Changes to a nanobody against a WGR domain-containing protein from Methylothermaceae

Target sequence, possibly one domain of the protein: MDTDAWVKLRWEKESRYYEAHLHQDLWGEWIVTRVWGRRGGRLGRVLHVPCPSRADGMKLLRQIDRTRQRHGYRCVRIDGPYSVNSG

Starting nanobody, numbered sequentially along the chain: EVQLQESGGGLVQAGGSLRLSCAASGRTSSILTMGWFRQAPGKEREFVAEIDFEDDDTYYADSVKGRFTISRDNAKNTVYLQMNSLKPEDTAVYYCAAEILSTDEPEYWGQGTQVTVSS

Predicted starting complex, target first:
Amino acid sequence: MDTDAWVKLRWEKESRYYEAHLHQDLWGEWIVTRVWGRRGGRLGRVLHVPCPSRADGMKLLRQIDRTRQRHGYRCVRIDGPYSVNSG
Amino acid sequence: EVQLQESGGGLVQAGGSLRLSCAASGRTSSILTMGWFRQAPGKEREFVAEIDFEDDDTYYADSVKGRFTISRDNAKNTVYLQMNSLKPEDTAVYYCAAEILSTDEPEYWGQGTQVTVSS
């Protein structure tokens, strides 16, 4: 596992949060884990999306980022190597 | 793969109402958004409304706010567009659209359903 290559993003909108984590499972397979809910509220939701590669996972992160921004979320934290491509 | 099936289009007089339905089938667990676009003759396709499948917030074009309502039936992965106070300028082919979390095919479209509003 190469944890320096893992990426975590957090977006917020009012009391809501959304996180996406590009990381590896116990077998080293790449996954995007999505977590969302309200701050200080009940349990958030979690969904895991397996990826064939880190590069594919990064494409998924960029898609999530675009959709969150279109829906009024603002990115408030970036952990790891992440950059927005011009596409 | 996701398939989208629209229904509910037709002919209606101005001031009337119609309800469009869009049923999603296939790998629906990866849906990020579903919604509606429309295209009138000689015009580009335009956004109408969409619902965020994760927080259930809804989004509307300014031209339909207050008249159209998008909603979702979680049990069937079906999205509805309730169109009230219809105007002749709402005449168009209405397309259901879904955004899927996917590297290969992130957008899926229905075949479209005609809505015609007569004066």

All structures here are computed, and each gain, loss or lack of change in binding is predicted rather than measured.

1. The first mutant swaps L to T at position 32 in CDR1, where the leucine rests on target Q63, and I to V at position 100 in CDR3, whose backbone hydrogen-bonds to that glutamine. The pair is predicted to be tolerated, and the starting design remains the parent sequence. T32 only grazes target R34, while V100 keeps the backbone bond, which needs no particular side chain.

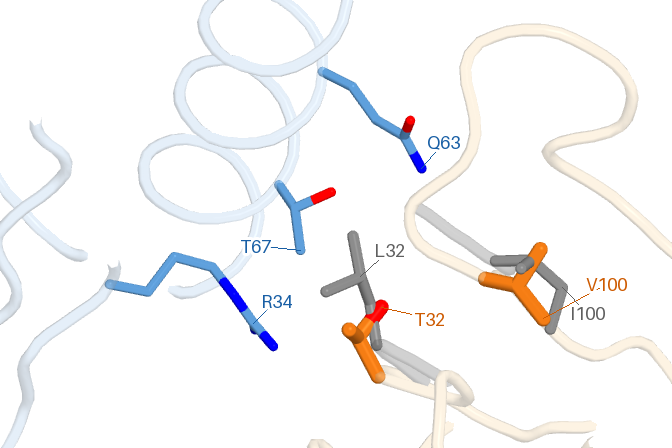
L to T at position 32 and I to V at position 100 near target R34, Q63 and T67, with old side chains gray, new ones orange and target residues blue. Throughout, dashed lines are the polar contacts of just the one model drawn; only those that persist from model to model count as bonds in the text.

2. This mutant changes L to P at position 32, beside target Q63, and L to D at position 101, which lies against target R34, L60, Q63 and I64. It underperforms severely in silico and yields no reliable complex. A charge beside those aliphatic side chains could be costly, as could proline's constraint on CDR1.

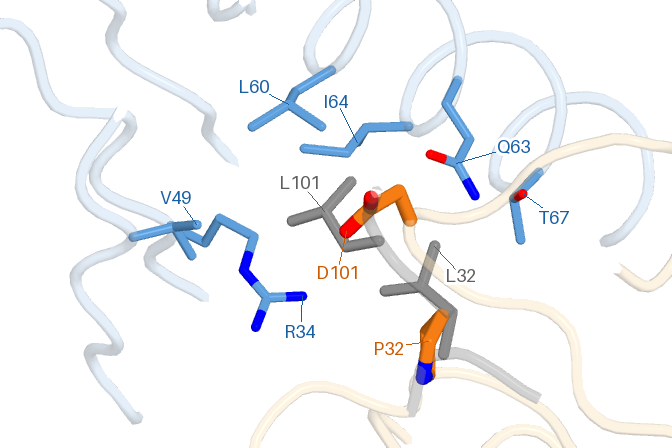
L to D at position 101 and L to P at position 32, overlaid on the earlier pose near target R34, L60, Q63 and I64.

3. I to V at position 100, the backbone partner of target Q63, now accompanies T to P at position 103, which sits against target D56, K59 and L60. The mutant outperforms in silico and becomes the parent sequence. Both residues keep their contacts. Since V100 brought no evident gain in mutant 1, proline is the likelier contributor, perhaps by stiffening CDR3.

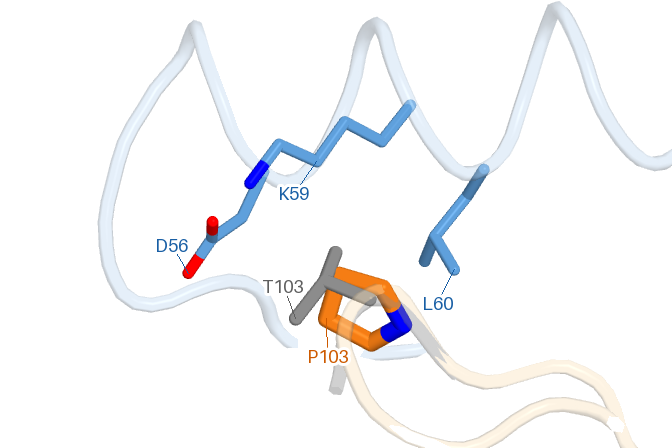
T to P at position 103, with target D56, K59 and L60.

4. E to D at position 50 shortens a CDR2 residue that salt-bridges to target R70 and hydrogen-bonds to target H71. With it come V to I at position 100, by target Q63, and L to E at position 101, by target L60 and I64. The combination is predicted to be highly damaging, with no dependable binding mode. I100 served in the starting design, so suspicion falls on the reduced reach at 50 or the charge at 101.

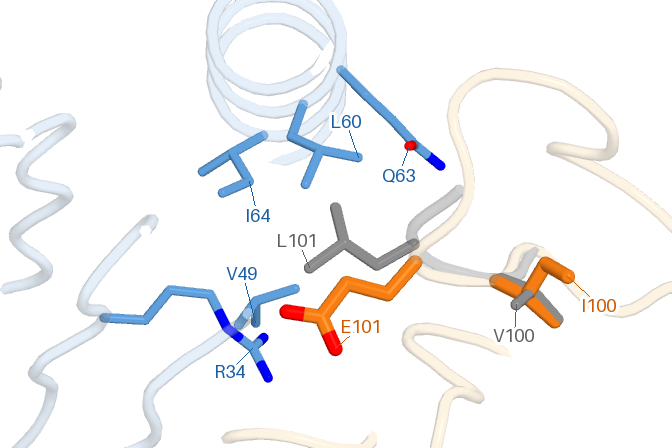
L to E at position 101 and V to I at position 100, superposed on the earlier pose near target R34, L60, Q63 and I64.

5. The swaps are D to E at position 52, D to F at position 55 and L to F at position 101. Both aspartates pair with target R68, D52 also bonds to target H71, D55 touches target R16 and Y73, and L101 contacts target L60 and I64. The mutant is far inferior by the score. E52 keeps its salt bridge but loses the H71 bond, F55 lies on target R16, W36 and G37, and F101 reaches target V32 and V49. Added nonpolar contact apparently cannot repay the lost polar bonds, including those to target K13.

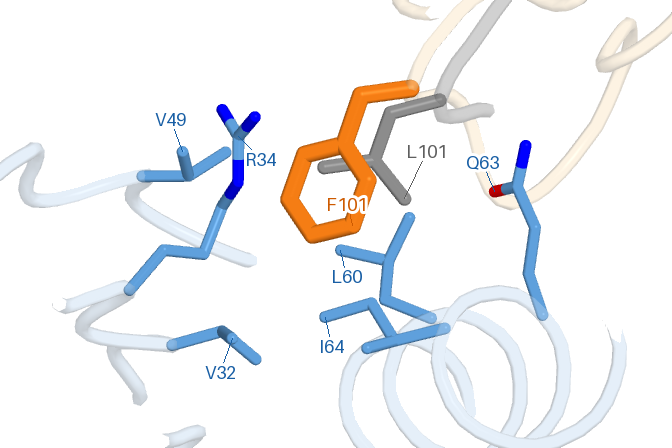
L to F at position 101, with target V32, R34, V49, L60 and I64.

6. This mutant has E to H at position 50, the partner of target R70 and H71; P to Q at position 103, on target D56, K59 and L60; and P to S at position 106, which skims target Q63. It underperforms in silico. H50 still bonds to H71 but lacks the R70 salt bridge, Q103 loses K59, and S106 stays peripheral. The missing charge pair or a looser CDR3 could be responsible.

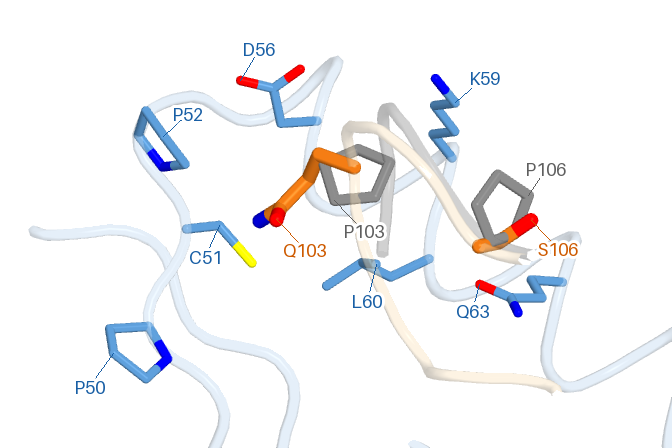
P to Q at position 103 and P to S at position 106, near target D56, K59, L60 and Q63.

7. D to L at position 55 and E to K at position 99 replace acids paired with target R68 and R70, respectively, while L to F at position 101 enlarges the residue on target L60 and I64. The set is predicted to be very damaging, and no credible complex emerges. Removing one acid and reversing another probably suits this basic surface poorly.

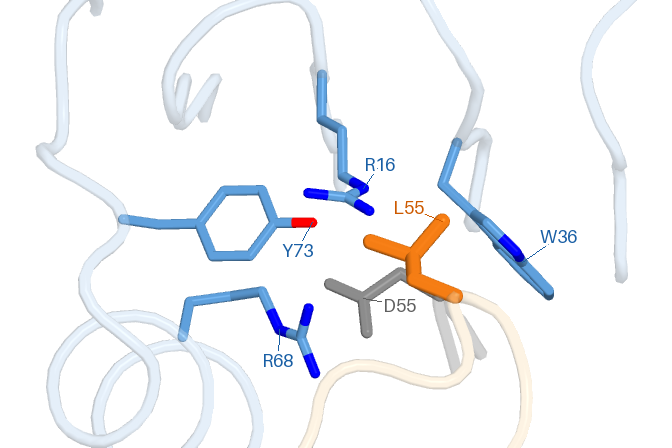
D to L at position 55, placed on the earlier pose beside target R16, W36, R68 and Y73.

8. D to W at position 55, which contacts target R16, R68 and Y73, is combined with Y to N at position 59, which bonds to target K13 and the backbone of target H71. The mutant underperforms heavily in silico, and its placement is uncertain. Tryptophan cannot form the salt bridge, and asparagine may be too short to cover H71.

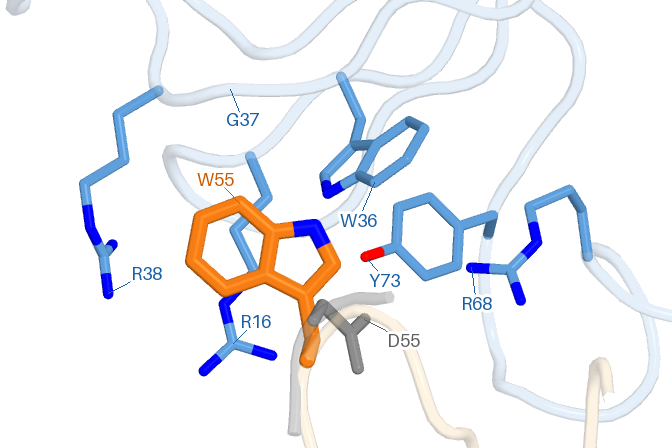
D to W at position 55, with target R16, W36, R68 and Y73.

9. The swaps are T to V at position 33, which brushes target T67, R70 and H71, and E to V at position 54, which touches target Y18 and W36 and pairs with target R34 and R68. This mutant is superior by the score and is carried forward. V33 settles against H71, while V54 lies on Y18, W36 and R68 and keeps the backbone bond to W36. Closer nonpolar fit may outweigh the lost salt bridges, though neither swap is tested alone.

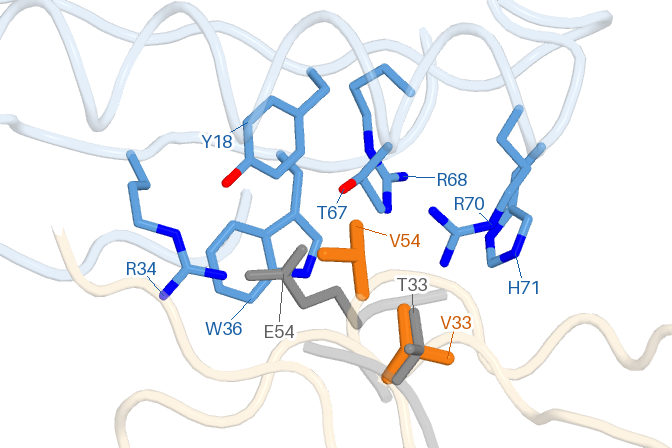
E to V at position 54 and T to V at position 33, with target Y18, R34, W36, R68 and H71.

10. D to A at position 52 trims the residue linking target R68 and H71, and P to T at position 106 alters one at the fringe of target Q63. By the score the mutant is greatly inferior, and it has no trustworthy pose. Losing the aspartate's salt bridge and hydrogen bond seems the likelier cause, as P106 contributes little contact.

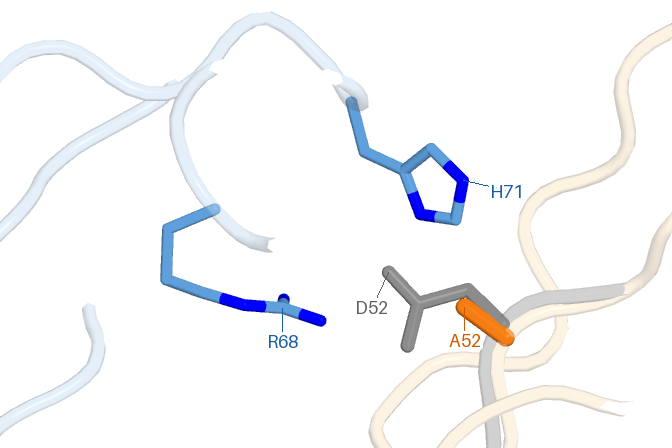
D to A at position 52, overlaid on the earlier pose with target R68 and H71.

11. This mutant combines L to A at position 32, on target Q63; E to R at position 50, paired with target R70; and L to Y at position 101, on target R34, L60 and I64. It is predicted to be severely damaging, with no convincing docked arrangement. R50 would plausibly repel R70, and tyrosine may crowd the leucine's site.

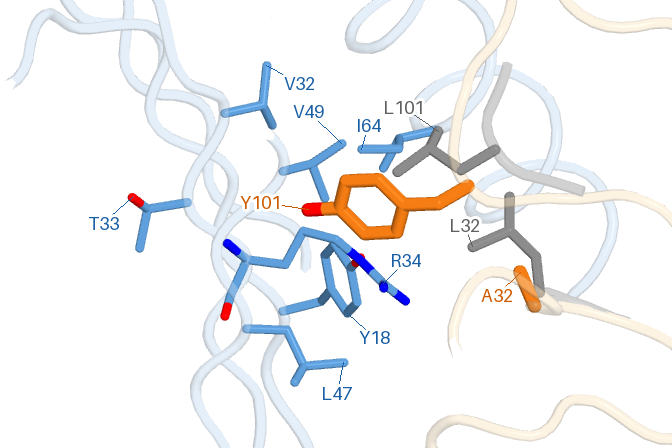
L to Y at position 101 and L to A at position 32, superposed on the earlier pose near target V32, R34, V49 and I64.

12. E to P at position 50, the partner of target R70 and H71, comes with P to E at position 103, on target D56, K59 and L60. The mutant falls far below the parent sequence by the score. P50 touches H71 without bonding to it or R70, and binder D52 and Y59 also lose their H71 bonds. E103 leaves L60 and sits near the like-charged D56, so both swaps probably cost something.

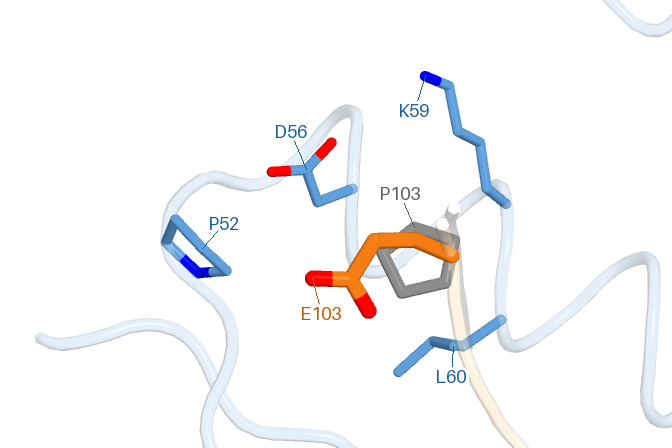
P to E at position 103, with target P52, D56, K59 and L60.

13. The swaps are S to L at position 29, marginally near target R34 and L47; V to Q at position 54, on target Y18, W36 and R68; and V to N at position 100, backbone-bonded to target Q63. The mutant underperforms badly in silico and gives no reliable pose. Glutamine has neither valine's compact nonpolar shape nor glutamate's charge, but the other swaps may matter as much.

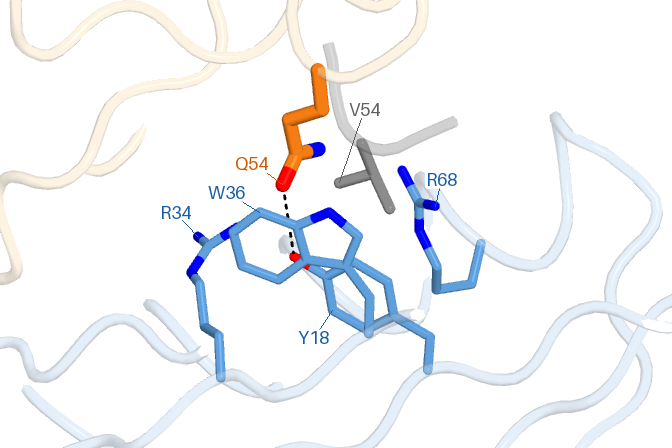
V to Q at position 54, with target Y18, R34, W36 and R68.

14. D to Y at position 52 replaces the partner of target R68 and H71, and V to W at position 54 the residue on target Y18, W36 and R68. The pair is predicted to be strongly damaging, leaving the complex unresolved. Two large rings so close together may not fit, and the salt bridge from 52 is no longer possible.

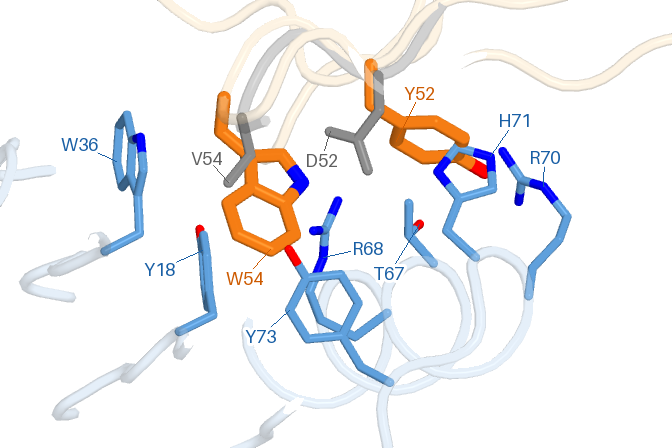
V to W at position 54 and D to Y at position 52, set on the earlier pose near target Y18, W36, R68 and H71.

15. Y to L at position 59, bonded to target K13 and H71, accompanies L to S at position 101, on target R34, L60 and I64. These swaps are predicted to be tolerated, and the parent sequence stays. L59 rests on target R70 and H71, S101 hydrogen-bonds to R34, and binder D55 and D57 gain links to K13 and H71, respectively. These may offset the lost tyrosine bonds and leucine packing.

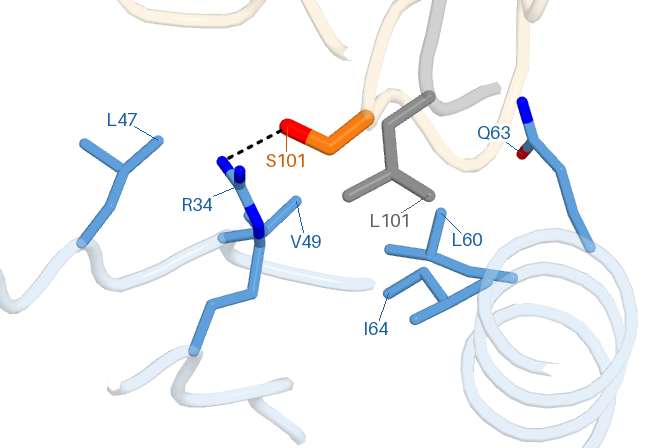
L to S at position 101, with target R34, L60 and I64.

16. V to D at position 54, on target Y18, W36 and R68, joins D to N at position 104, which grazes target K59, and E to R at position 105, which has no stable target contact. The mutant is predicted to be advantageous and becomes the parent sequence. D54 still lies on both rings, adding a bond to Y18 and a salt bridge to target R34, and binder D55 regains R68. N104 and R105 remain peripheral, so D54 is the likeliest contributor, though it is not isolated.

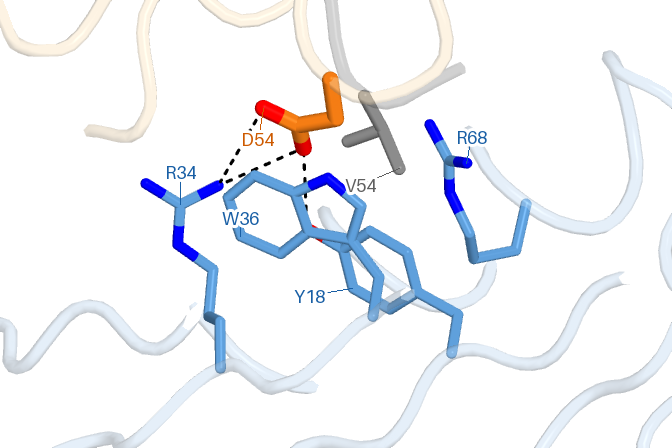
V to D at position 54, with target Y18, R34, W36 and R68.

17. D to N at position 54, bonded to target Y18, R34 and W36, is paired with L to S at position 101, on target R34, V49, L60 and I64. The mutant is much inferior by the score. N54 touches the rings but loses its bonds, and S101 touches only R34, without the hydrogen bond of mutant 15. Since neutral V54 and S101 were tolerated together there, asparagine or the changed context may be the problem.

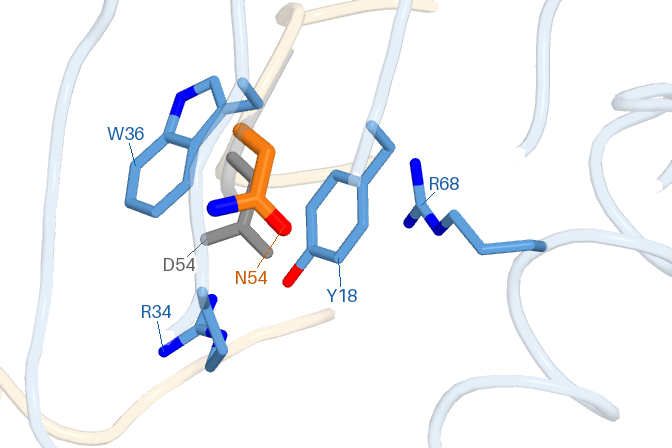
D to N at position 54, with target Y18, R34, W36 and R68.

18. The swaps are D to W at position 52, bonded to target R68 and H71, and P to F at position 103, on target D56, K59 and L60. This mutant underperforms in silico. W52 spreads over target T67, R70 and H71, and F103 adds target P52. Binder D54 picks up R68, perhaps softening the loss, but the bonds from binder positions 50 and 52 to H71 disappear.

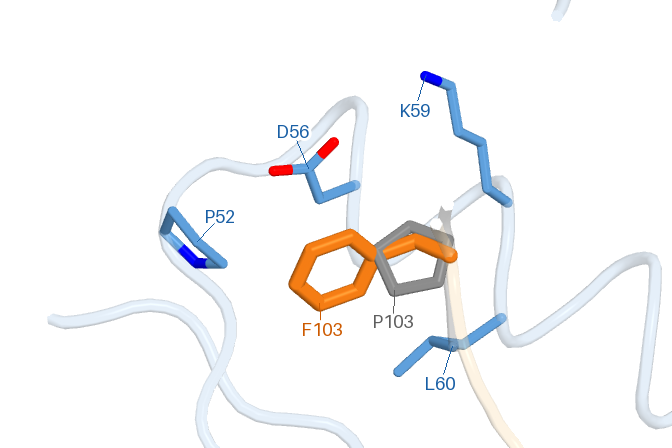
P to F at position 103, with target P52, D56, K59 and L60.

19. D to E at position 52 lengthens the partner of target R68 and H71, and L to F at position 101 enlarges the residue on target R34, V49, L60 and I64. The mutant is predicted to be highly damaging. E52 keeps its contacts, but the nanobody shifts: F101 leaves I64 for target V32, L47 and H48, and binder D54 loses Y18 and R34. The added bulk probably pushes CDR2 out of register.

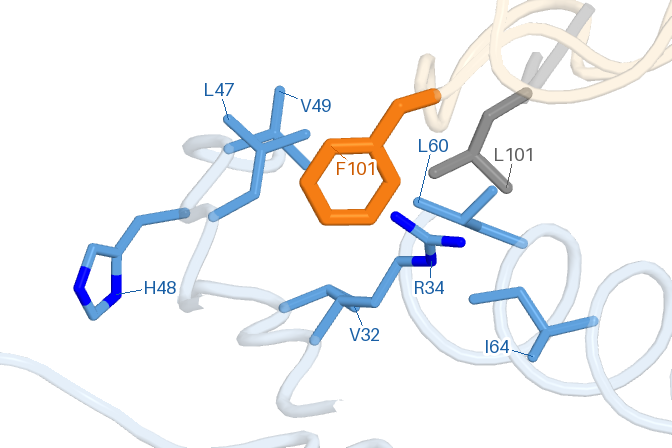
L to F at position 101, with target V32, R34, L47, H48, V49, L60 and I64.

The best design overall is mutant 16, which carries V33, D54, V100, P103, N104 and R105. It is far superior to the start by the score, and its predicted interface is confident.

Final sequence: EVQLQESGGGLVQAGGSLRLSCAASGRTSSILVMGWFRQAPGKEREFVAEIDFDDDDTYYADSVKGRFTISRDNAKNTVYLQMNSLKPEDTAVYYCAAEVLSPNRPEYWGQGTQVTVSS

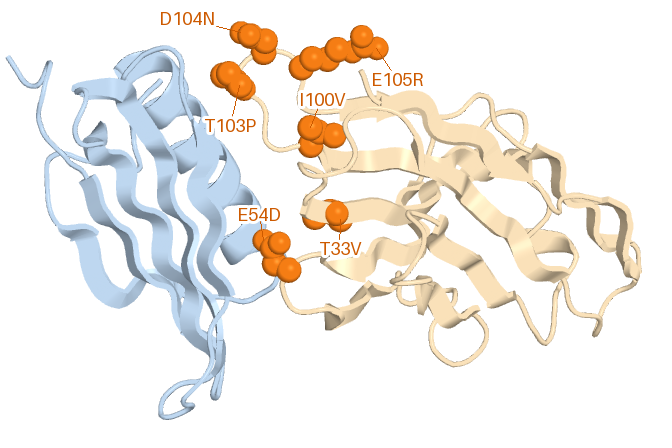
The final complex, with the target pale blue, the binder pale orange and side chains that differ from the start as orange spheres.

The predictions favor an acidic binder face against this basic target. Binder E50 and E99 pair with target R70, D52 with R68, D55 with R16 and R68, and D57 with K13 and R16. Every mutant altering position 50, 52, 55 or 99 fares worse, although always alongside other swaps. Position 54 favors a compact residue against target Y18 and W36, with aspartate also reaching R34 and valine a workable alternative. Target H71 is covered by binder V33 and Y59, and leucine at 59 is tolerated in one combination.

In CDR3, the predictions favor keeping the backbone of binder positions 100 and 102 bonded to target Q63, leucine at 101 against target V49, L60 and I64, and proline at 103 on the helix bearing target D56, K59 and L60. Serine at 101 is tolerated only in one context. The swaps to avoid are those that put positive charge opposite target R70, acids at binder positions 101 or 103, or aromatic rings at 52, 54, 55 or 101.